# Fitting a minibinder to a universal stress protein

This site on a universal stress protein from Nitrosopumilales poses a mixed chemical problem. Its helices set greasy side chains among charged ones, while its loops carry aromatic rings. A binder must cover nonpolar surface without leaving buried polar groups unpaired.

Target: MQKNVRIKNILVPLDGSKNSVRGLTHAIDLAKQNNATILGIHVMPTFFLHSTWRPSNLKEEMLKIAKRIMKSARKHTEKEDIIFKEKILCGFPGSDIVKFANNKRNNVGTIVIGAKSKGVSNFVFGSVSNYVLNKTKVPVLVV

Starting minibinder, 63 residues: MSFDLTQKDQDILGFMAGLYEVYVAKKNGVSEEDQDKMLDELLNKYVDGDYSELKEEIKEVLE

Backbone model:
């Protein structure tokens, strides 16, 4: 039986993209090797939710989508006997991911980011990954 | 592995992520011309037909 050593958590940003699937896939492999817990984080960019121009149910739809992402992620991680914990936030994806990772109460040892660009819109995958890489003090694994 | 997301889900996610990227560009001092071009590209991808009224409403929200 292993000694009682505190294993740091693996943080995986999950935005529903193919890149976040790659991130989760590699995080599962890493968690298996280290017997680590995966923290899946999704930040709804909700600074627009104060506006009256959008459908009144947009916030509800975004939350339903976030929960579907987390349900799918949990299914795949727990199938591998890995503990999965979800965190859904409203705010600014880059800065809120960094704030979560830098908070020592969350015990984050590594952030795993899928960043393989294949012609997907530069708007979606560049700024969050770049912000995290430039601002976090927690090691980042890019896959 | 894949997430269990419908095309509608992916469109909503993609559109909101695109709006966030325009917001970030504005905060980083990208020119108004380039911001406008980014917004046109986003709206052309997700909105059929004339989006000129929607575009102006979005620009007001991003202020």
């Amino acid at each position: 039986m292993q000694k009682n050593v505190r294993i740091k958590n693996i943080l995986v940003p999950l935005d529903g993209s193919k890149n976040s699937v790659r991130g989760l896939t590699h995080a599962i492999d890493l968690a298996k090797q280290n017997n680590a817990t995966i923290l899946g984080i999704h930040v709804m960019p909700t600074f627009f939710l104060h506006s009256t121009w959008r459908p009144s149910n947009l916030k509800e739809e975004m939350l339903k989508i976030a929960k579907r992402i987390m349900k799918s992620a949990r299914k795949h991680t727990e199938k591998e006997d890995i503990i999965f914990k979800e965190k859904i936030l409203c705010g600014f994806p880059g800065s809120d991911i960094v704030k979560f990772a830098n908070n020592k109460r969350n015990n984050v040892g590594t952030i795993v980011i899928g960043a393989k660009s294949k012609g997907v819109s530069n708007f979606v995958f560049g700024s969050v990954s770049n912000y995290v890489l430039n601002k976090t003090k927690v090691p980042v694994l890019v896959v | 592995m894949s997430f269990d997301l419908t095309q509608k889900d992916q469109d909503i996610l993609g559109f909101m992520a695109g709006l966030y990227e325009v917001y970030v560009a504005k905060k980083n001092g990208v020119s108004e011309e380039d911001q406008d071009k980014m917004l046109d590209e986003l709206l052309n991808k997700y909105v059929d037909g004339d989006y000129s009224e929607l575009k102006e409403e979005i620009k007001e929200v991003l202020e």

Nothing here has been made or measured; all structures and binding outcomes are computed. Each round mutates the template, the best design so far. Target residues are labelled as such, and all others belong to the binder.

## Methionine 1 to isoleucine, leucine 62 to phenylalanine

Where does this variant stand against the template?

Prediction: Level with it. Ile1 keeps methionine's contacts with target Val21, Thr25 and His76 but loses target Leu24. Phe62 rests against target Phe47 and Phe48, where leucine only grazes the former. The exchange brings no net benefit, so the template stays.

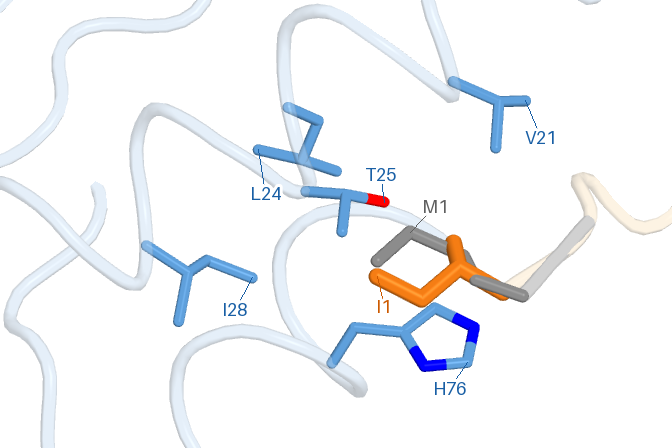
Methionine 1 (gray) to isoleucine (orange), with target Val21, Leu24, Thr25 and His76 in blue. Dashes in these pictures mark polar contacts in a single prediction; some don't hold up in repeat predictions, and the text doesn't count them.

## Leucine 5 to methionine, aspartate 9 to glutamate

Does this variant bind less well than the template?

Prediction: Yes, far less well. Met5 loses leucine's contact with target Ile69. Glu9 retains the salt bridge to target Arg68, so preserving charge is not enough. Both side chains reach farther, and either may spoil a close fit.

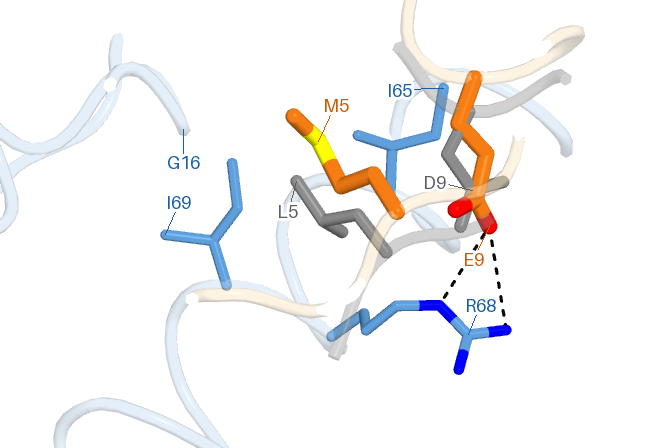
Leucine 5 to methionine and aspartate 9 to glutamate, with target Gly16, Ile65, Arg68 and Ile69.

## Leucine 19 to phenylalanine, valine 61 to leucine

Gain, loss or no change?

Prediction: No appreciable change. Phe19 keeps target Phe48 but gives up target Trp53, while position 61 moves from target Ser51 onto that same tryptophan. One contact may compensate for the other.

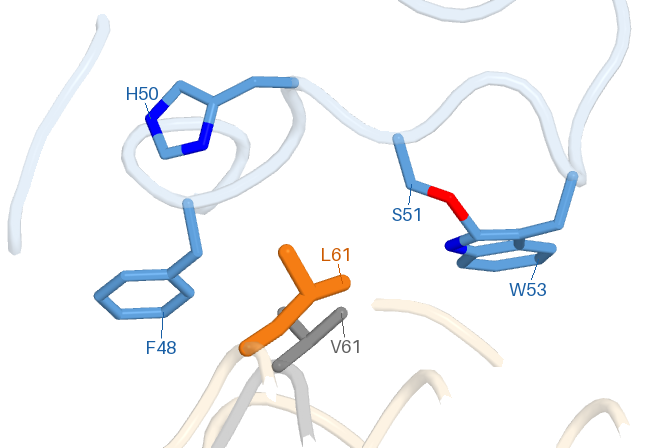
Valine 61 to leucine, with target Ser51 and Trp53.

## Methionine 1 to histidine, leucine 62 to methionine

Do these mutations make a weaker binder?

Prediction: Not weaker, just about equivalent. His1 leaves the patch around target Val21 and only brushes target Lys18, while Met62 reaches target Phe48. The packing of the first residue seems dispensable.

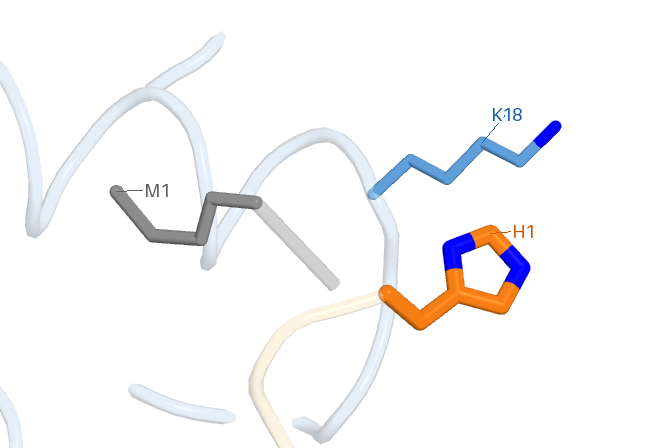
Methionine 1 to histidine near target Lys18, with the old binder overlaid on the new pose.

## Glutamate 21 to arginine, valine 61 to isoleucine

Is binding better or worse than the template's?

Prediction: Worse. Arg21 reverses the charge and loses glutamate's hydrogen bond to target Ser127. Ile61 trades target Ser51 for target Phe47 and Trp53. The lost bond is a plausible cost, but neither mutation is tried alone.

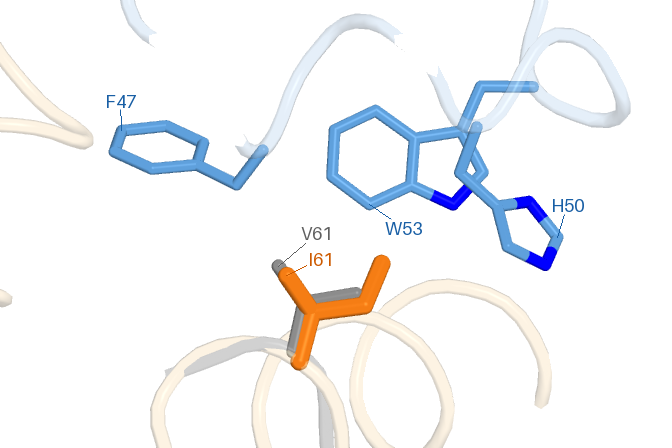
Valine 61 to isoleucine near target Phe47, His50 and Trp53, with the old binder overlaid.

## Valine 22 to leucine, tyrosine 23 to lysine

How does this pair place against the template?

Prediction: About level. Position 22 has no lasting target contact with either side chain. Lys23 loses tyrosine's contact with target Phe47 but still meets target Phe92, perhaps through its hydrocarbon stem.

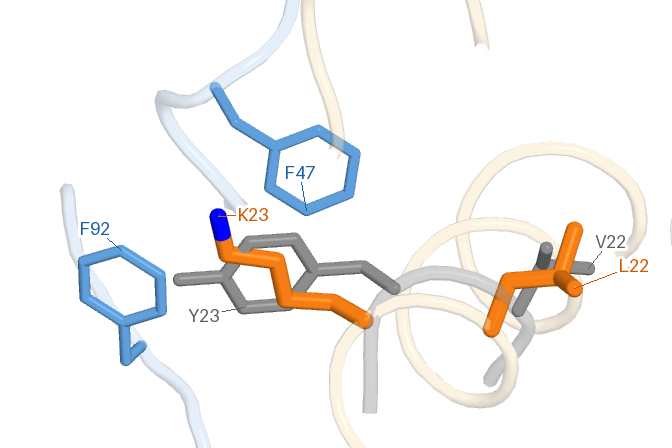
Valine 22 to leucine and tyrosine 23 to lysine, with target Phe47 and Phe92.

## Tyrosine 23 to lysine, leucine 54 to glutamine

Does this combination bind less well?

Prediction: No, about as well. Here Lys23 keeps target Phe47 rather than Phe92, and polar Gln54 lets go of target Trp53. New contacts, Phe3 with target Leu14 and Met16 with target Leu58, may offset that. The starting design remains the template.

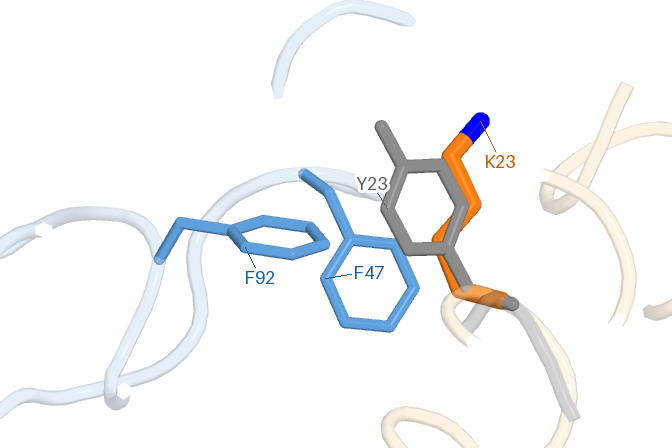
Tyrosine 23 to lysine, with target Phe47 and Phe92.

## Methionine 16 to valine, valine 61 to threonine

Is this a gain, a loss or no change?

Prediction: A gain, and both mutations enter the template. In the first helix, Val16 keeps target Met62 and exchanges target Phe48 for Pro45 and Leu58. Ile12 and Leu13 now reach target Met62 too, suggesting that a shorter side chain lets the helix settle closer. Thr61, valine-sized but bearing a hydroxyl, moves from target Ser51 to target Phe48 and His50. Either mutation could be responsible.

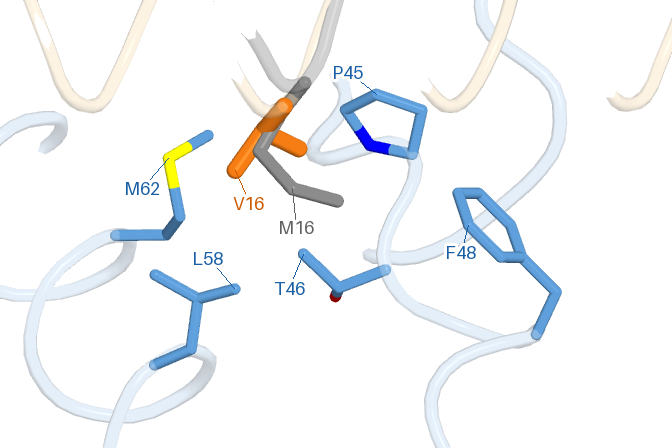
Methionine 16 to valine, with target Pro45, Phe48, Leu58 and Met62.

## Lysine 8 to arginine, valine 24 to threonine

Might this pair weaken the binder?

Prediction: It is stronger, in fact, and becomes the template. Neither old side chain holds a steady contact in the outgoing template. Arg8 forms a salt bridge with target Glu61, plausibly helped by its broad guanidinium group, and Thr24 touches target Ser127. Packing also rearranges elsewhere, so the credit cannot be assigned.

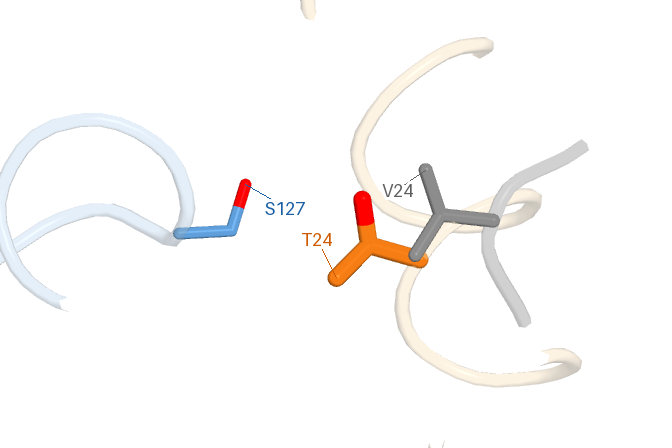
Valine 24 to threonine, with target Ser127.

## Leucine 13 to phenylalanine, glutamate 57 to phenylalanine

Do these rings leave binding better or worse?

Prediction: Far worse. Leu13 touches only target Ile65, whereas Phe13 adds target His42, Met62, Ala66 and Ile69. Meanwhile Val16 loses target Pro45 and Phe48, hinting that the ring props its neighbours away. Phe57 meets target Trp53 as glutamate does, but removes a charge. More contact need not mean a better fit.

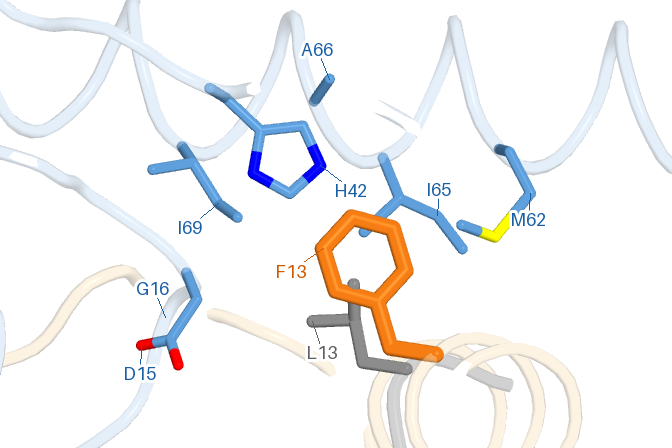
Leucine 13 to phenylalanine, with target His42, Met62, Ile65 and Ile69.

## Serine 2 to asparagine, phenylalanine 3 to threonine

Where do these mutations put the binder relative to the template?

Prediction: Behind it. From the opening loop, Phe3 fills a largely nonpolar pocket that includes target Leu14, Gly16, Val21, Leu24 and Ile69. Threonine reaches only the glycine, probably leaving the pocket underfilled. Asn2 also loses a backbone hydrogen bond with target Ser72.

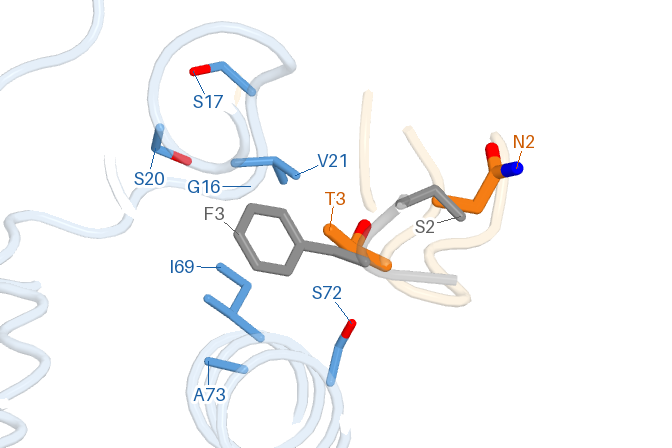
Serine 2 to asparagine and phenylalanine 3 to threonine, with target Gly16, Val21, Ile69 and Ser72.

## Methionine 1 to serine, phenylalanine 15 to tyrosine

Does this variant hold the target less well?

Prediction: No, it binds better, and both mutations carry forward. Ser1 makes no stable contact, again suggesting that methionine's packing is expendable. Position 15 leaves target Trp53 to lie against target Leu58 and hydrogen-bond to the backbone of target Arg54. Tyrosine's hydroxyl may explain the gain, although the whole pose shifts as well.

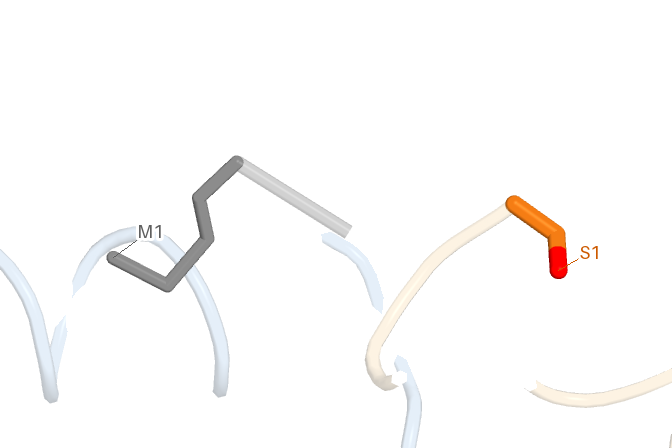
Methionine 1 to serine, with the old binder overlaid and no target residue near enough to draw.

## Aspartate 9 to threonine, glutamate 57 to methionine

Gain, loss or no change from replacing these acids?

Prediction: A large loss. In the template, Asp9 pairs with target Arg68 and Glu57 hydrogen-bonds to target Thr52. Losing those carboxylates is a likely cause, but the variant cannot be placed reliably, so its contacts are unknown.

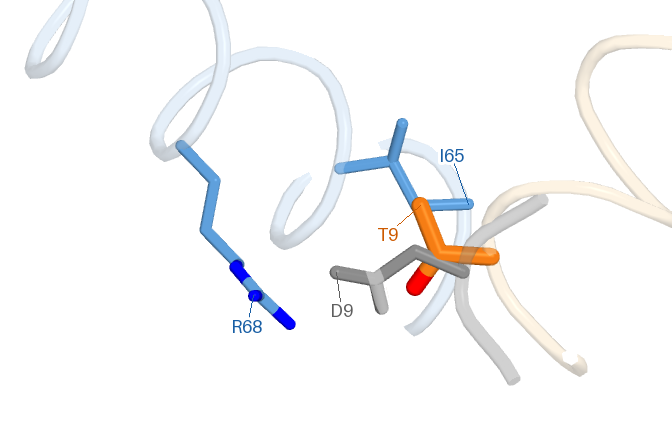
Aspartate 9 to threonine, with target Ile65 and Arg68.

## Leucine 19 to tyrosine, tyrosine 23 to histidine

Would this make the binder weaker?

Prediction: Yes, weaker. Tyr19 swaps target Phe48 and Trp53 for target Phe47 and Leu49, while His23 loses target Phe47 and Phe48, and the pose moves. The earlier tolerance of lysine at 23 points tentatively to position 19, where a hydroxyl may sit poorly among nonpolar groups.

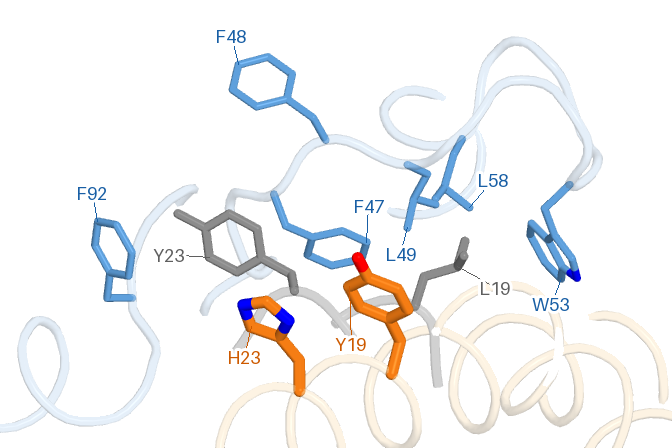
Leucine 19 to tyrosine and tyrosine 23 to histidine, with target Phe47, Phe48, Leu49 and Trp53.

## Aspartate 9 to arginine, tyrosine 51 to tryptophan

Better or worse than the template?

Prediction: Far worse. Arg9 puts a positive charge where aspartate pairs with target Arg68, so repulsion is plausible. The loop residue Tyr51 only skims target Arg54 in the template. With no trustworthy pose for the variant, tryptophan's part remains unclear.

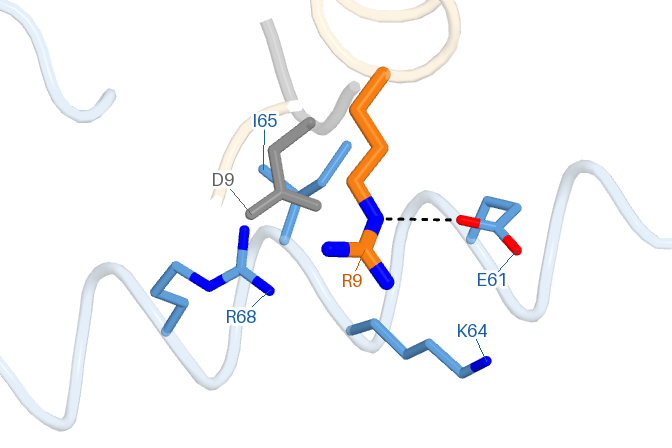
Aspartate 9 to arginine, with target Glu61, Lys64, Ile65 and Arg68.

## Aspartate 9 to asparagine, glutamate 57 to asparagine

Where does this variant stand beside the template?

Prediction: Far behind. Asn9 resembles aspartate in shape and still touches target Ile65, but its neutral amide cannot form the salt bridge to target Arg68. That argues for the importance of charge, though Asn57 also loses the hydrogen bond to target Thr52.

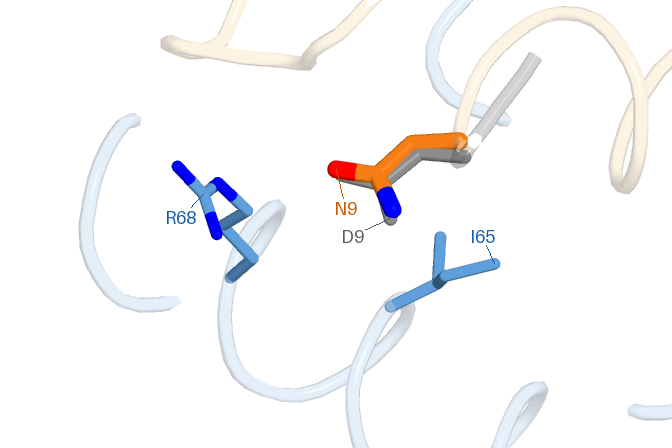
Aspartate 9 to asparagine, with target Ile65 and Arg68.

## Valine 16 to arginine, leucine 62 to threonine

Does this design bind less well than the template?

Prediction: Yes, much less well. Val16 nestles among target Leu58, Met62 and Phe125. Arginine finds a hydrogen bond to target His42, but the pose shifts, and burying its charge is probably costly. Thr62 also gives up leucine's contact with target Trp53.

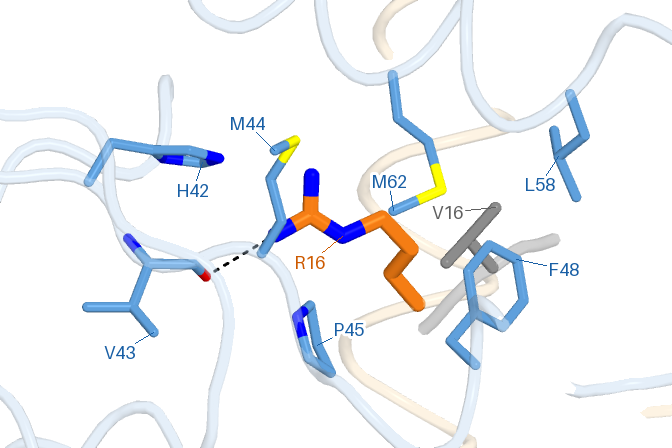
Valine 16 to arginine, with target His42, Phe48, Leu58 and Met62.

## Tyrosine 15 to phenylalanine, threonine 61 to isoleucine

Does binding gain, lose or stay unchanged?

Prediction: It loses. Each mutation removes a hydroxyl and a hydrogen bond: Tyr15's to the backbone of target Arg54, and Thr61's to target Trp53. Both replacements lean on that tryptophan, but nonpolar contact apparently fails to make up the difference.

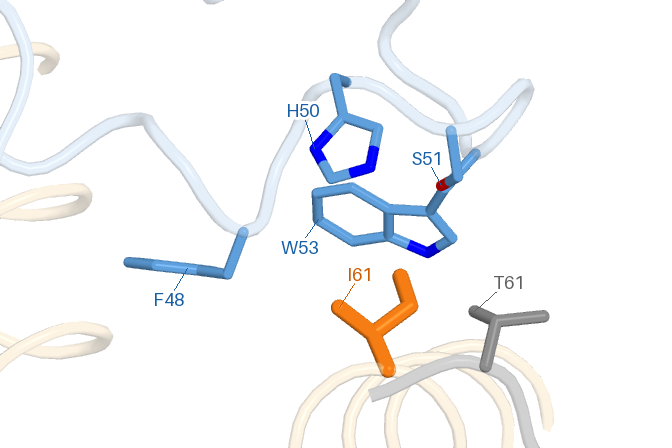
Threonine 61 to isoleucine, with target Phe48, His50 and Trp53.

## Threonine 61 to alanine, leucine 62 to phenylalanine

Is this binder any weaker?

Prediction: No, roughly equivalent, and the template stays. Ala61 touches target Trp53 without threonine's hydrogen bond, while position 62 moves from that tryptophan to target Phe48. The bond therefore seems replaceable, perhaps offset by a new backbone hydrogen bond between Asp48 and target Arg54.

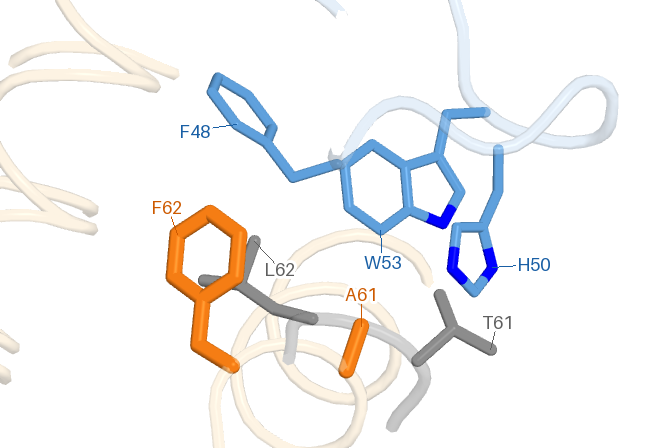
Threonine 61 to alanine and leucine 62 to phenylalanine, with target Phe48, His50 and Trp53.

## What does this target want from a binder?

The best design carries Ser1, Arg8, Tyr15, Val16, Thr24 and Thr61. It is predicted to bind far better than the start, with a confidently modelled interface.

Final sequence: SSFDLTQRDQDILGYVAGLYEVYTAKKNGVSEEDQDKMLDELLNKYVDGDYSELKEEIKETLE

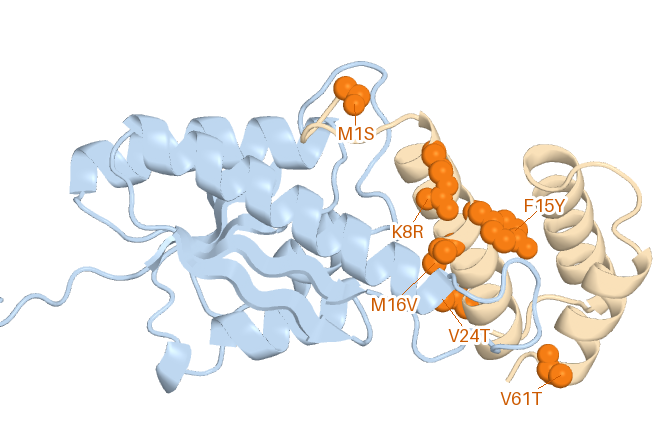
The final complex, with the target pale blue, the binder pale orange and mutated side chains as orange spheres.

The predictions favor a fitted nonpolar core: a large ring at position 3 for the pocket around target Val21 and Ile69, leucine at 13, and compact valine at 16 against target Met62. Leu19 and Tyr20 cover the target's aromatic loop, although position 20 is never varied.

Around that core they favor matched polar partners: aspartate at 9 for target Arg68, arginine at 8 for target Glu61, tyrosine at 15 for the backbone of target Arg54, and possibly glutamate at 57 for target Thr52. Positions 1, 23, 61 and 62 accept some variety.

They disfavor replacing Asp9, even with glutamate, as well as shrinking Phe3, enlarging Leu13 or putting a positive charge at 16. Because the mutations come in pairs, each preference is an inference, and the case for Asp9 is the best supported.